Student: A tryptophan sits on a strand of the target site, with loops and charged helical residues making up much of the rest. The protein is an aminotransferase class I/II-fold pyridoxal phosphate-dependent enzyme from Morganellaceae.

Its sequence is: MTGIVREWLEQGEAEKLEQKKRRDAKARQKIVSRIFADLPHIAHPGGYFLWIPLPENVRCDAVISRLRAANIAVSPAESYAVTRDIPQAIRVAVSTLPYDDLESALMTVRDTIFYLMDL

The starting minibinder, 79 residues long, is: PSEAYIQRRKRVMLPRLIEISKAFFAADDEADEKGYTDAERKKAENEAMLRVIEKYASDPSTGFTREELLEAANILFFQ

Co-folded model of the target and the binder:
């Protein structure tokens, strides 16, 4: 009796933790969708990264350099060796910042891409 | 293969990857609304992505095989 009841409670807590993580990821995805409504983007299913393809006239190193000066660290999406079919992109981690900081960072990323696109 | 060919393939692939991502999140929203278990949600999300992949793989004018679409999606979504 006792071991079975304890196991059910522990399983219930694990399920609630997973649901909490999912609600958090969904809230972050809504922020992303709002800020990037006018730019192409590819959300990561696990909620950990956002892929932002860059226009052909926008250099990845220019985006990273300007964002680094604004204290926003993004990485180049790994140029992929297995297939030549994936566009150049940056990868933005979306899982660790408080929501207000995430929103501010995403707005800066968006505005930087728009600025470099129009040069 | 020529540079022009490679760039054309990237331009054609990009909207497909975006559609695959959107299909995942639409299925995720539906799973929330219907109260799916974790197993049901994962199945629905995978099926939604595969449905888009099969749509493009079944159209010979798209220029991408099922395997190429699966590989690109796996790199973006599971790496």
């Amino acid at each position: 009796m006792t071991g079975i009841v304890r196991e059910w409670l522990e399983q219930g807590e694990a399920e609630k933790l997973e649901q909490k993580k999912r609600r958090d990821a969904k809230a972050r995805q809504k922020i992303v969708s709002r800020i990037f409504a006018d730019l192409p983007h590819i959300a990561h299913p696990g909620g950990y990264f956002l892929w932002i393809p860059l226009p052909e006239n926008v250099r990845c190193d220019a985006v990273i350099s300007r964002l680094r000066a604004a204290n926003i660290a993004v990485s180049p999406a790994e140029s992929y060796a297995v297939t030549r079919d994936i566009p150049q992109a940056i990868r933005v981690a979306v899982s660790t910042l408080p929501y207000d900081d995430l929103e501010s960072a995403l707005m800066t990323v968006r505005d930087t891409i728009f600025y470099l696109m129009d040069l | 293969p020529s540079e022009a060919y490679i760039q054309r393939r990237k331009r054609v692939m990009l909207p497909r990857l975006i559609e695959i991502s959107k299909a995942f999140f639409a299925a995720d929203d539906e799973a929330d609304e219907k109260g799916y278990t974790d197993a049901e949600r994962k199945k629905a999300e995978n099926e939604a992505m595969l449905r888009v992949i099969e749509k493009y793989a079944s159209d010979p004018s798209t220029g991408f095989t099922r395997e190429e679409l699966l590989e690109a999606a796996n790199i973006l979504f599971f790496q």

How should I read the comparisons between variants?

Tutor: Every structure and outcome here reflects a computer prediction of the interface, and none is a laboratory measurement. Each variant is made from the working design, meaning the best so far, and is compared with it.

Student: What does F25Y do in the binder's first helix?

Tutor: It ranks worse, so F25 stays. The phenylalanine rests against target Q29 and A43, whereas the tyrosine variant cannot be placed reliably on the target. Tyrosine adds only a hydroxyl, which may lack room or a hydrogen-bond partner here.

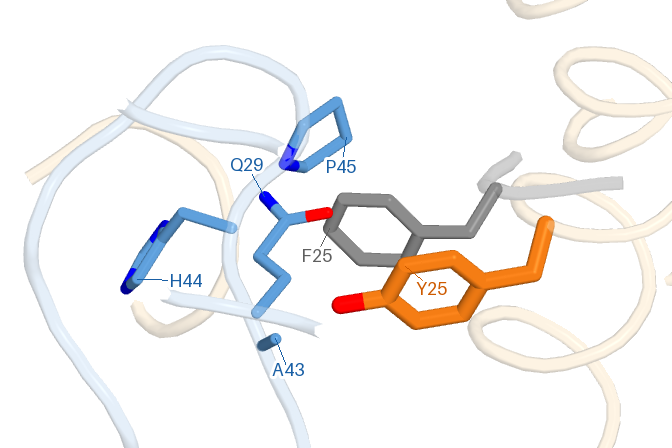
F25Y is shown with target Q29, A43, H44 and P45, with the old side chain in gray, the new one in orange and target residues in blue. The close-ups each come from a single predicted structure, whose polar contacts are dashed; the text goes by what most predictions agree on, which may be fewer bonds.

Student: And A72P, in the third helix?

Tutor: Computed binding goes down. Binder A72 only grazes target I86, so there is little contact to lose, yet with proline the binding arrangement becomes uncertain. Proline lacks the backbone NH that a helix uses for hydrogen bonding, so the likely trouble is a distorted helix.

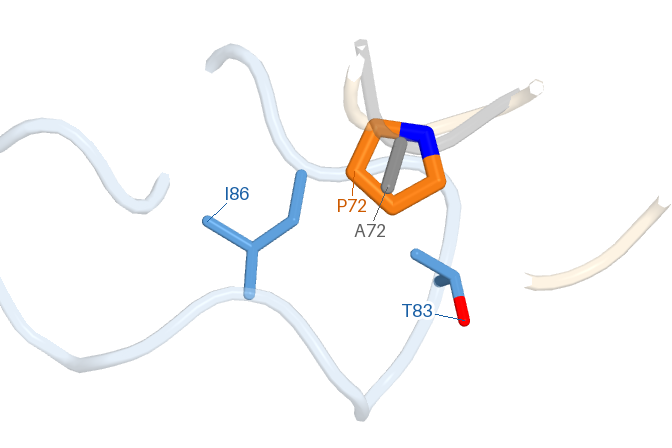
A72P is shown with target T83 and I86.

Student: What about A72Y at the same position?

Tutor: That ranks far better and becomes the working design. Where alanine hardly reaches the target, tyrosine lies against I86 and hydrogen-bonds to D85. A ring with a polar tip seems well suited to this loop, where a hydrophobic residue adjoins an acidic one.

Elsewhere, binder L17 and S21 settle against target I42, and binder F24 against target H44. Binder E68 also leaves the vicinity of the similarly charged target D85. The gain comes despite losing the salt bridge from binder D29 to target K26 and the backbone hydrogen bond between binder F77 and target H44.

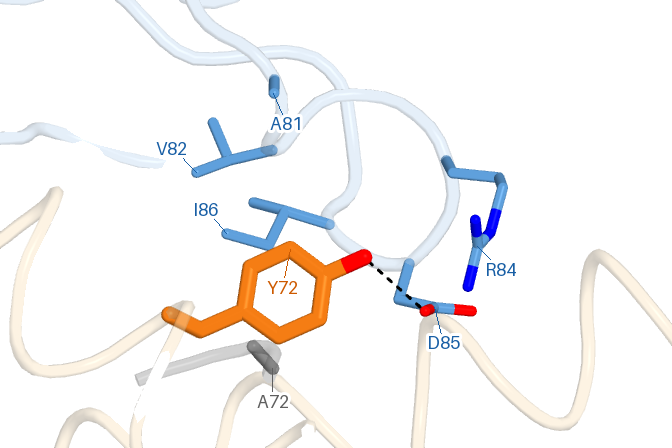
A72Y is shown with target A81, V82, R84, D85 and I86.

Student: How does D32H fare, back on the first helix?

Tutor: It is predicted to bind much more weakly and is set aside. Binder D32 forms a salt bridge with target K26, and with histidine no dependable complex emerges. Histidine is bulkier and mostly uncharged at neutral pH, so it is probably a poor substitute for a carboxylate facing this positive target helix.

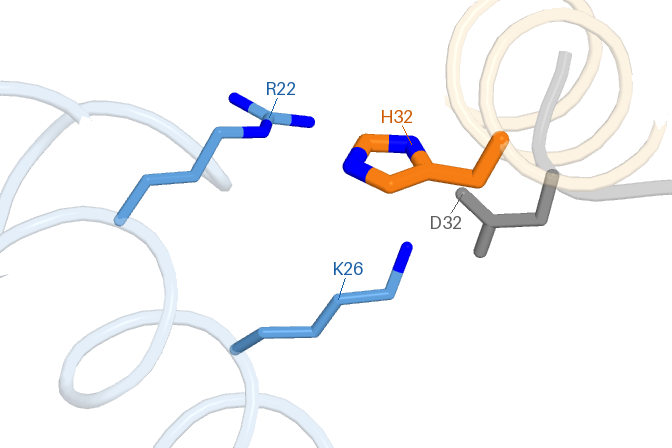
D32H is shown with target R22 and K26.

Student: What happens with E45D in the second helix?

Tutor: Computed binding goes up, and D45 is carried forward. Binder E45 hydrogen-bonds to target H44, while the shorter aspartate only brushes it, so the local contact does not explain the gain. However, binder D28 gains a backbone hydrogen bond with target K26, and binder D29 recovers its salt bridge to that lysine. The benefit may come from a small change in how the binder sits.

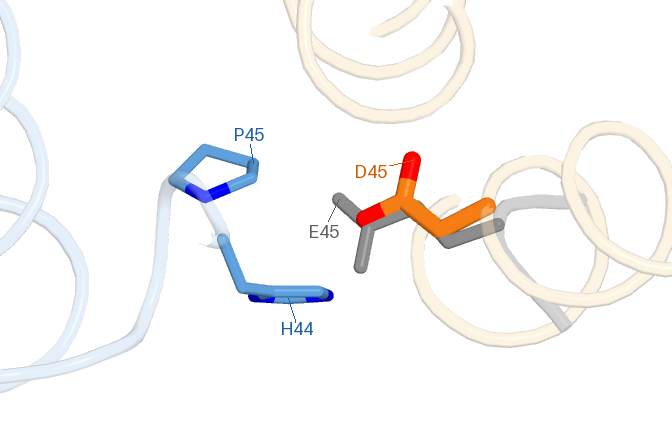
E45D is shown with target H44 and P45.

Student: And the opposite exchange in the first helix, D28E?

Tutor: The ranking is essentially unchanged, so the working design keeps D28. Either acid lies against target K26 and P45 and forms a salt bridge with the lysine, though glutamate loses the backbone hydrogen bond. Binder D45 gains a hydrogen bond and packing with target H44, while binder F77 loses its packing there and binder D29 loses its bridge to target K26. These exchanges appear to cancel.

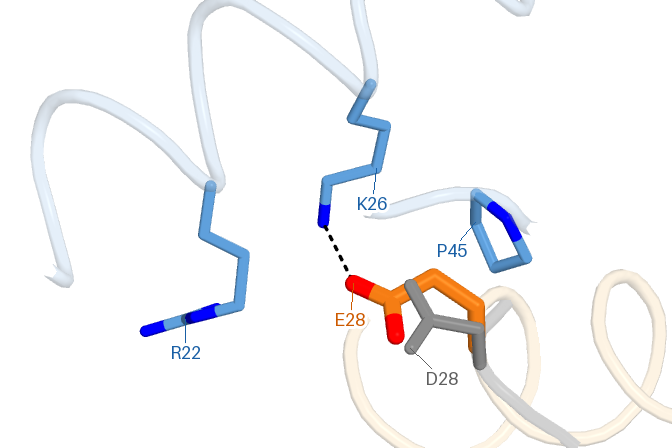
D28E is shown with target R22, K26 and P45.

Student: What does R9S do, near the start of that helix?

Tutor: It is predicted to weaken binding sharply, and R9 is retained. The arginine lies along target D85 and forms a salt bridge with it. The serine variant has no trustworthy placement. Serine offers neither the charge nor the reach, which suggests that this ion pair helps secure one end of the helix.

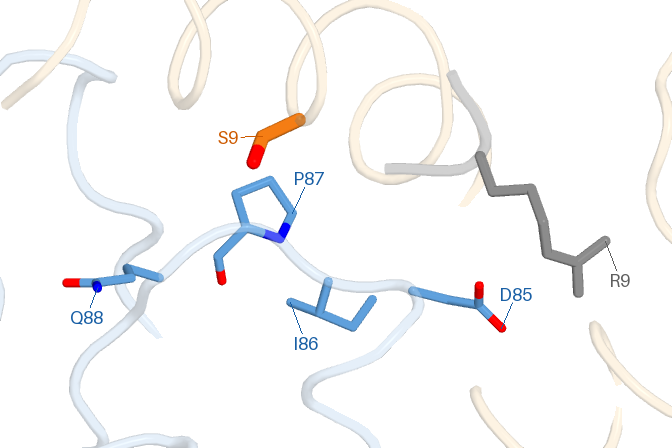
R9S, laid onto the earlier design's pose, is shown with target D85, I86, P87 and Q88.

Student: How about L76M in the third helix?

Tutor: This variant is predicted to bind more tightly and becomes the working design. Binder L76 rests on the site's tryptophan, W51, and shares a backbone hydrogen bond with it. Methionine keeps both interactions and also reaches target I42, a contact that leucine makes in the starting design but lacks at this stage. Binder Y72 also renews its packing against target I86. An unbranched, flexible side chain plausibly spans the two hydrophobic target residues more easily.

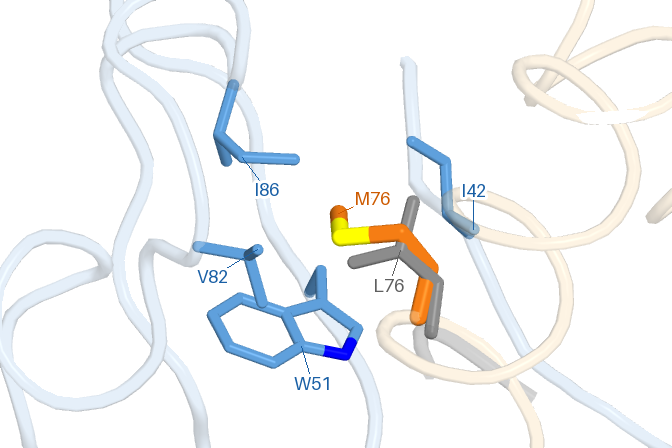
L76M is shown with target I42, W51, V82 and I86.

Student: What comes of R41Q in the second helix?

Tutor: Computed binding holds about level, and R41 stays. The arginine touches target R22, bringing its positive charge near both that residue and target K26. Glutamine keeps the packing and hydrogen-bonds to both. Binder D28 and D45 also gain salt bridges to target R22, and binder K42 leans against it. But target K26 loses its packing and backbone hydrogen bond with binder D28, along with its bridge to binder D29. Removing an apparent repulsion seems merely to redistribute the contacts.

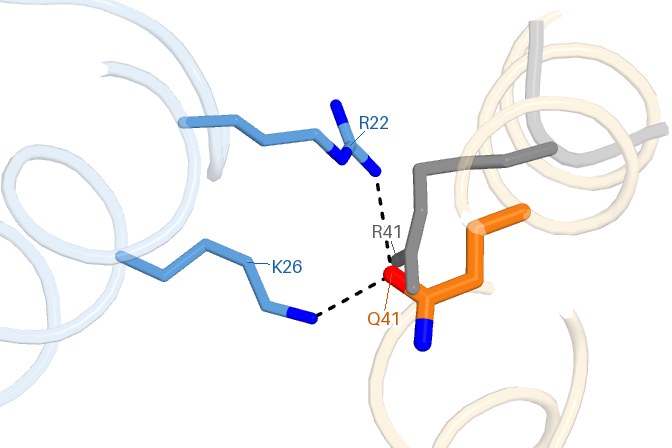
R41Q is shown with target R22 and K26.

Student: And S21Q, midway along the first helix?

Tutor: It ranks far worse and is dropped. Binder S21 sits against target I42 and hydrogen-bonds to the backbone of target A43. With glutamine, the prediction does not settle on a convincing complex. Glutamine can form hydrogen bonds too, so size is the likelier problem where the helix passes so close to the target backbone.

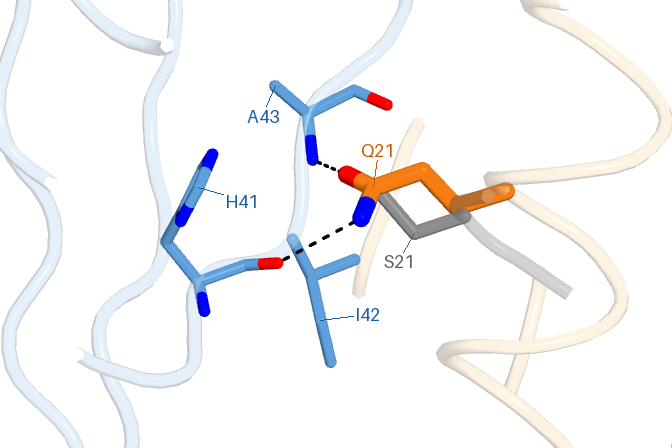
S21Q is shown with target H41, I42 and A43.

Student: What does F77N do at the end of the third helix?

Tutor: The replacement is predicted to weaken binding, so F77 remains. Its ring covers target I42, A43 and H44, while asparagine only skims the latter two. Binder I75 picks up target W51, but binder D28 loses its packing and backbone hydrogen bond with target K26. A small polar amide probably leaves too much of the loop uncovered.

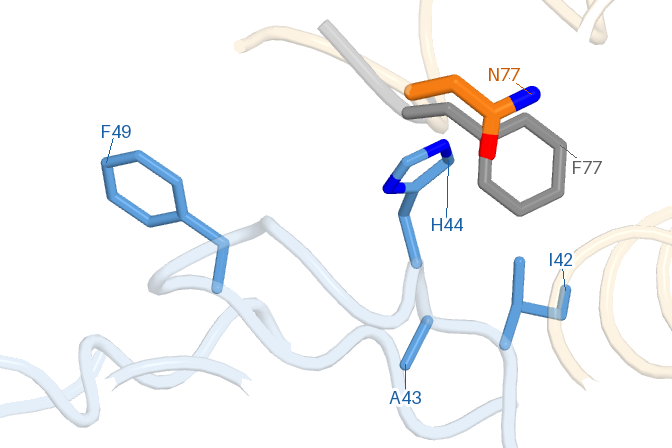
F77N is shown with target I42, A43, H44 and F49.

Student: What about two replacements together in the first helix, I6R+D28S?

Tutor: The pair ranks better, and both enter the working design. Binder position 6 stays at the fringe: isoleucine grazes target R84 and D85, and arginine grazes only D85. At binder position 28, serine trades the salt bridge and packing with target K26 for a hydrogen bond, keeping the backbone hydrogen bond and the contact with target P45.

Meanwhile, binder D45 gains packing and a hydrogen bond with target H44, binder R41 is no longer close to target K26, and binder D38 loses a salt bridge to target R22. Neither replacement is tested alone, so neither can take the credit.

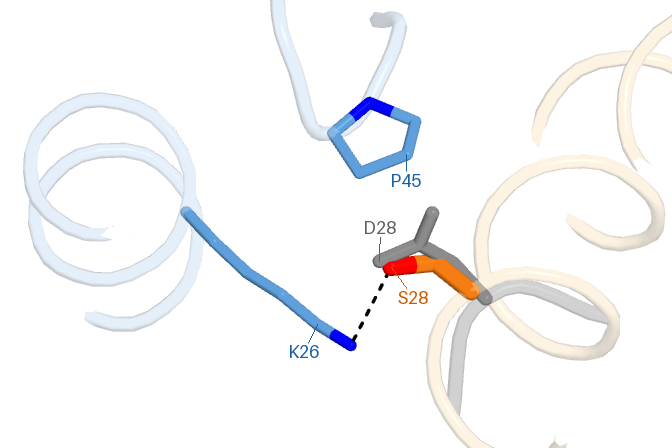
D28S is shown with target K26 and P45.

Student: How does F77M compare?

Tutor: Computed binding goes down, and the phenylalanine is kept. Methionine still touches target I42 but gives up A43 and H44, while binder M13 gains a contact with target P87. Taken with the asparagine variant, this suggests that hydrophobicity alone is insufficient and that the broad, flat ring matters.

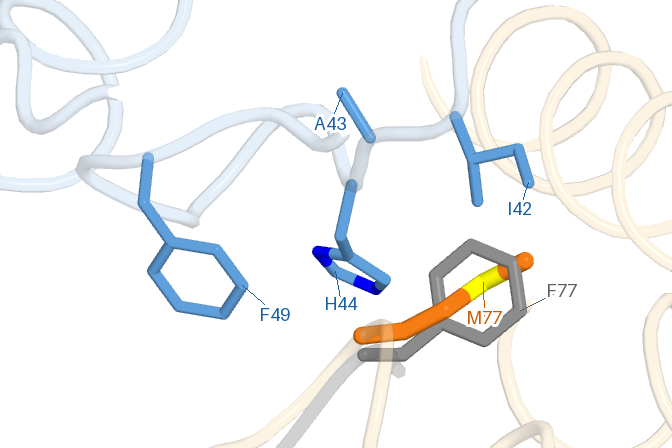
F77M is shown with target I42, A43, H44 and F49.

Student: And L17V in the first helix?

Tutor: Computed binding goes down steeply, so L17 stays. Leucine nestles against target I42, whereas the valine variant has no reliable docking arrangement. Valine is shorter and branches next to the backbone, so it may both fall short of I42 and suit the helix less well.

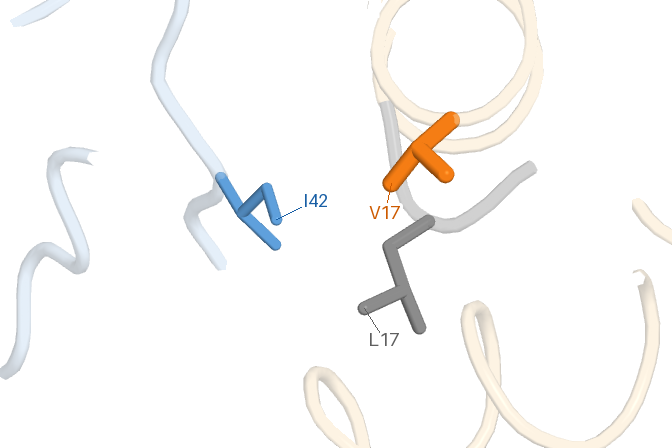
L17V is shown with target I42.

Student: What does reversing a charge with R41E do?

Tutor: It ranks about the same and is not adopted. Glutamate exchanges arginine's contact with target R22 for a salt bridge to target K26, but binder S28 loses its hydrogen bonds to that lysine. Binder D38 regains its bridge to target R22. At target D85, a salt bridge from binder R6 replaces the one from R9, and binder Y72 gains a hydrogen bond to the backbone. The new pairings apparently offset the lost ones and no more.

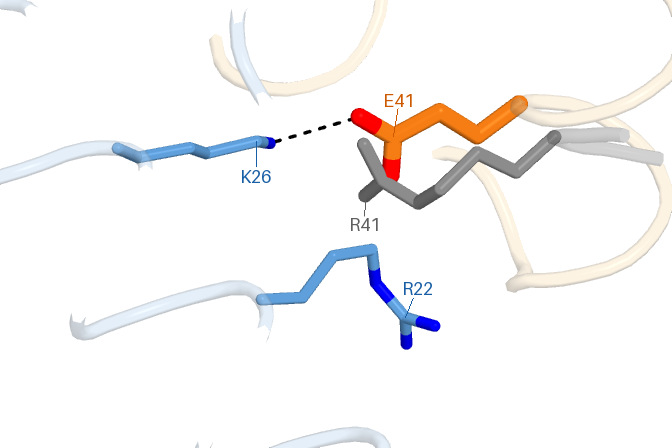
R41E is shown with target R22 and K26.

Student: And an aromatic residue there, R41Y?

Tutor: Predicted binding hardly moves, so the working design stands. Tyrosine rests on target R22 as arginine does, without the like charge. Binder D38 gains contact with target Q19 and a bridge to R22, while binder D32 loses its own bridge to R22. Binder S28 also gains packing against target K26. With amide, acid and aromatic side chains all matching arginine, position 41 looks tolerant.

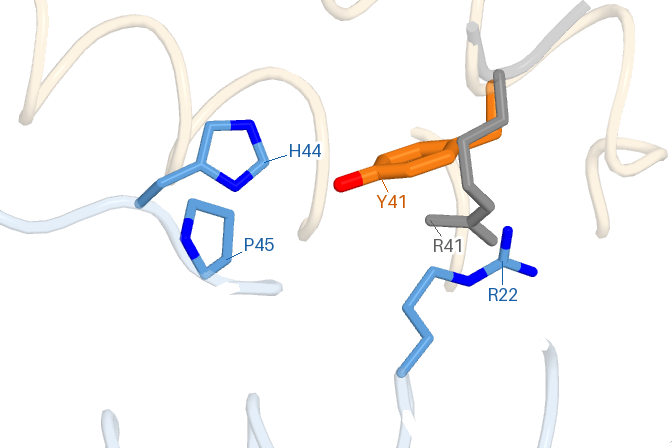
R41Y is shown with target R22, H44 and P45.

Student: Which design comes out best overall?

Tutor: The one carrying I6R+D28S+E45D+A72Y+L76M. It ranks far better than the start, and its interface is predicted with confidence.

Its sequence is: PSEAYRQRRKRVMLPRLIEISKAFFAASDEADEKGYTDAERKKADNEAMLRVIEKYASDPSTGFTREELLEYANIMFFQ

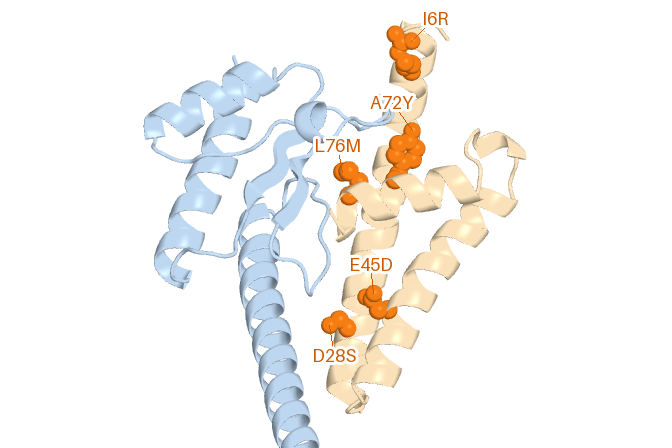
The whole final complex is shown with the target in pale blue, the binder in pale orange and the side chains that differ from the start as orange spheres.

Student: So what does this target want from a binder?

Tutor: The predictions favor hydrophobic cover over target W51 and the loop from I42 to P45. On the binder, that means leucine's reach at 17, a flexible methionine at 76, and phenylalanine rings at 25 and 77, with a small serine at 21 bonding to the target backbone. At target D85 and I86, they favor a long positive side chain at binder position 9 and a tyrosine at 72, the replacement with the largest computed gain. Facing target R22 and K26, they favor an acid at binder position 32, while 28 and 41 allow more variety. Aspartate is preferred to glutamate at binder position 45, though the reason is unclear.

The predictions argue against proline at binder position 72, a longer side chain at 21, an added hydroxyl at 25, valine at 17, losing the ring at 77, and removing the charge at 9 or 32.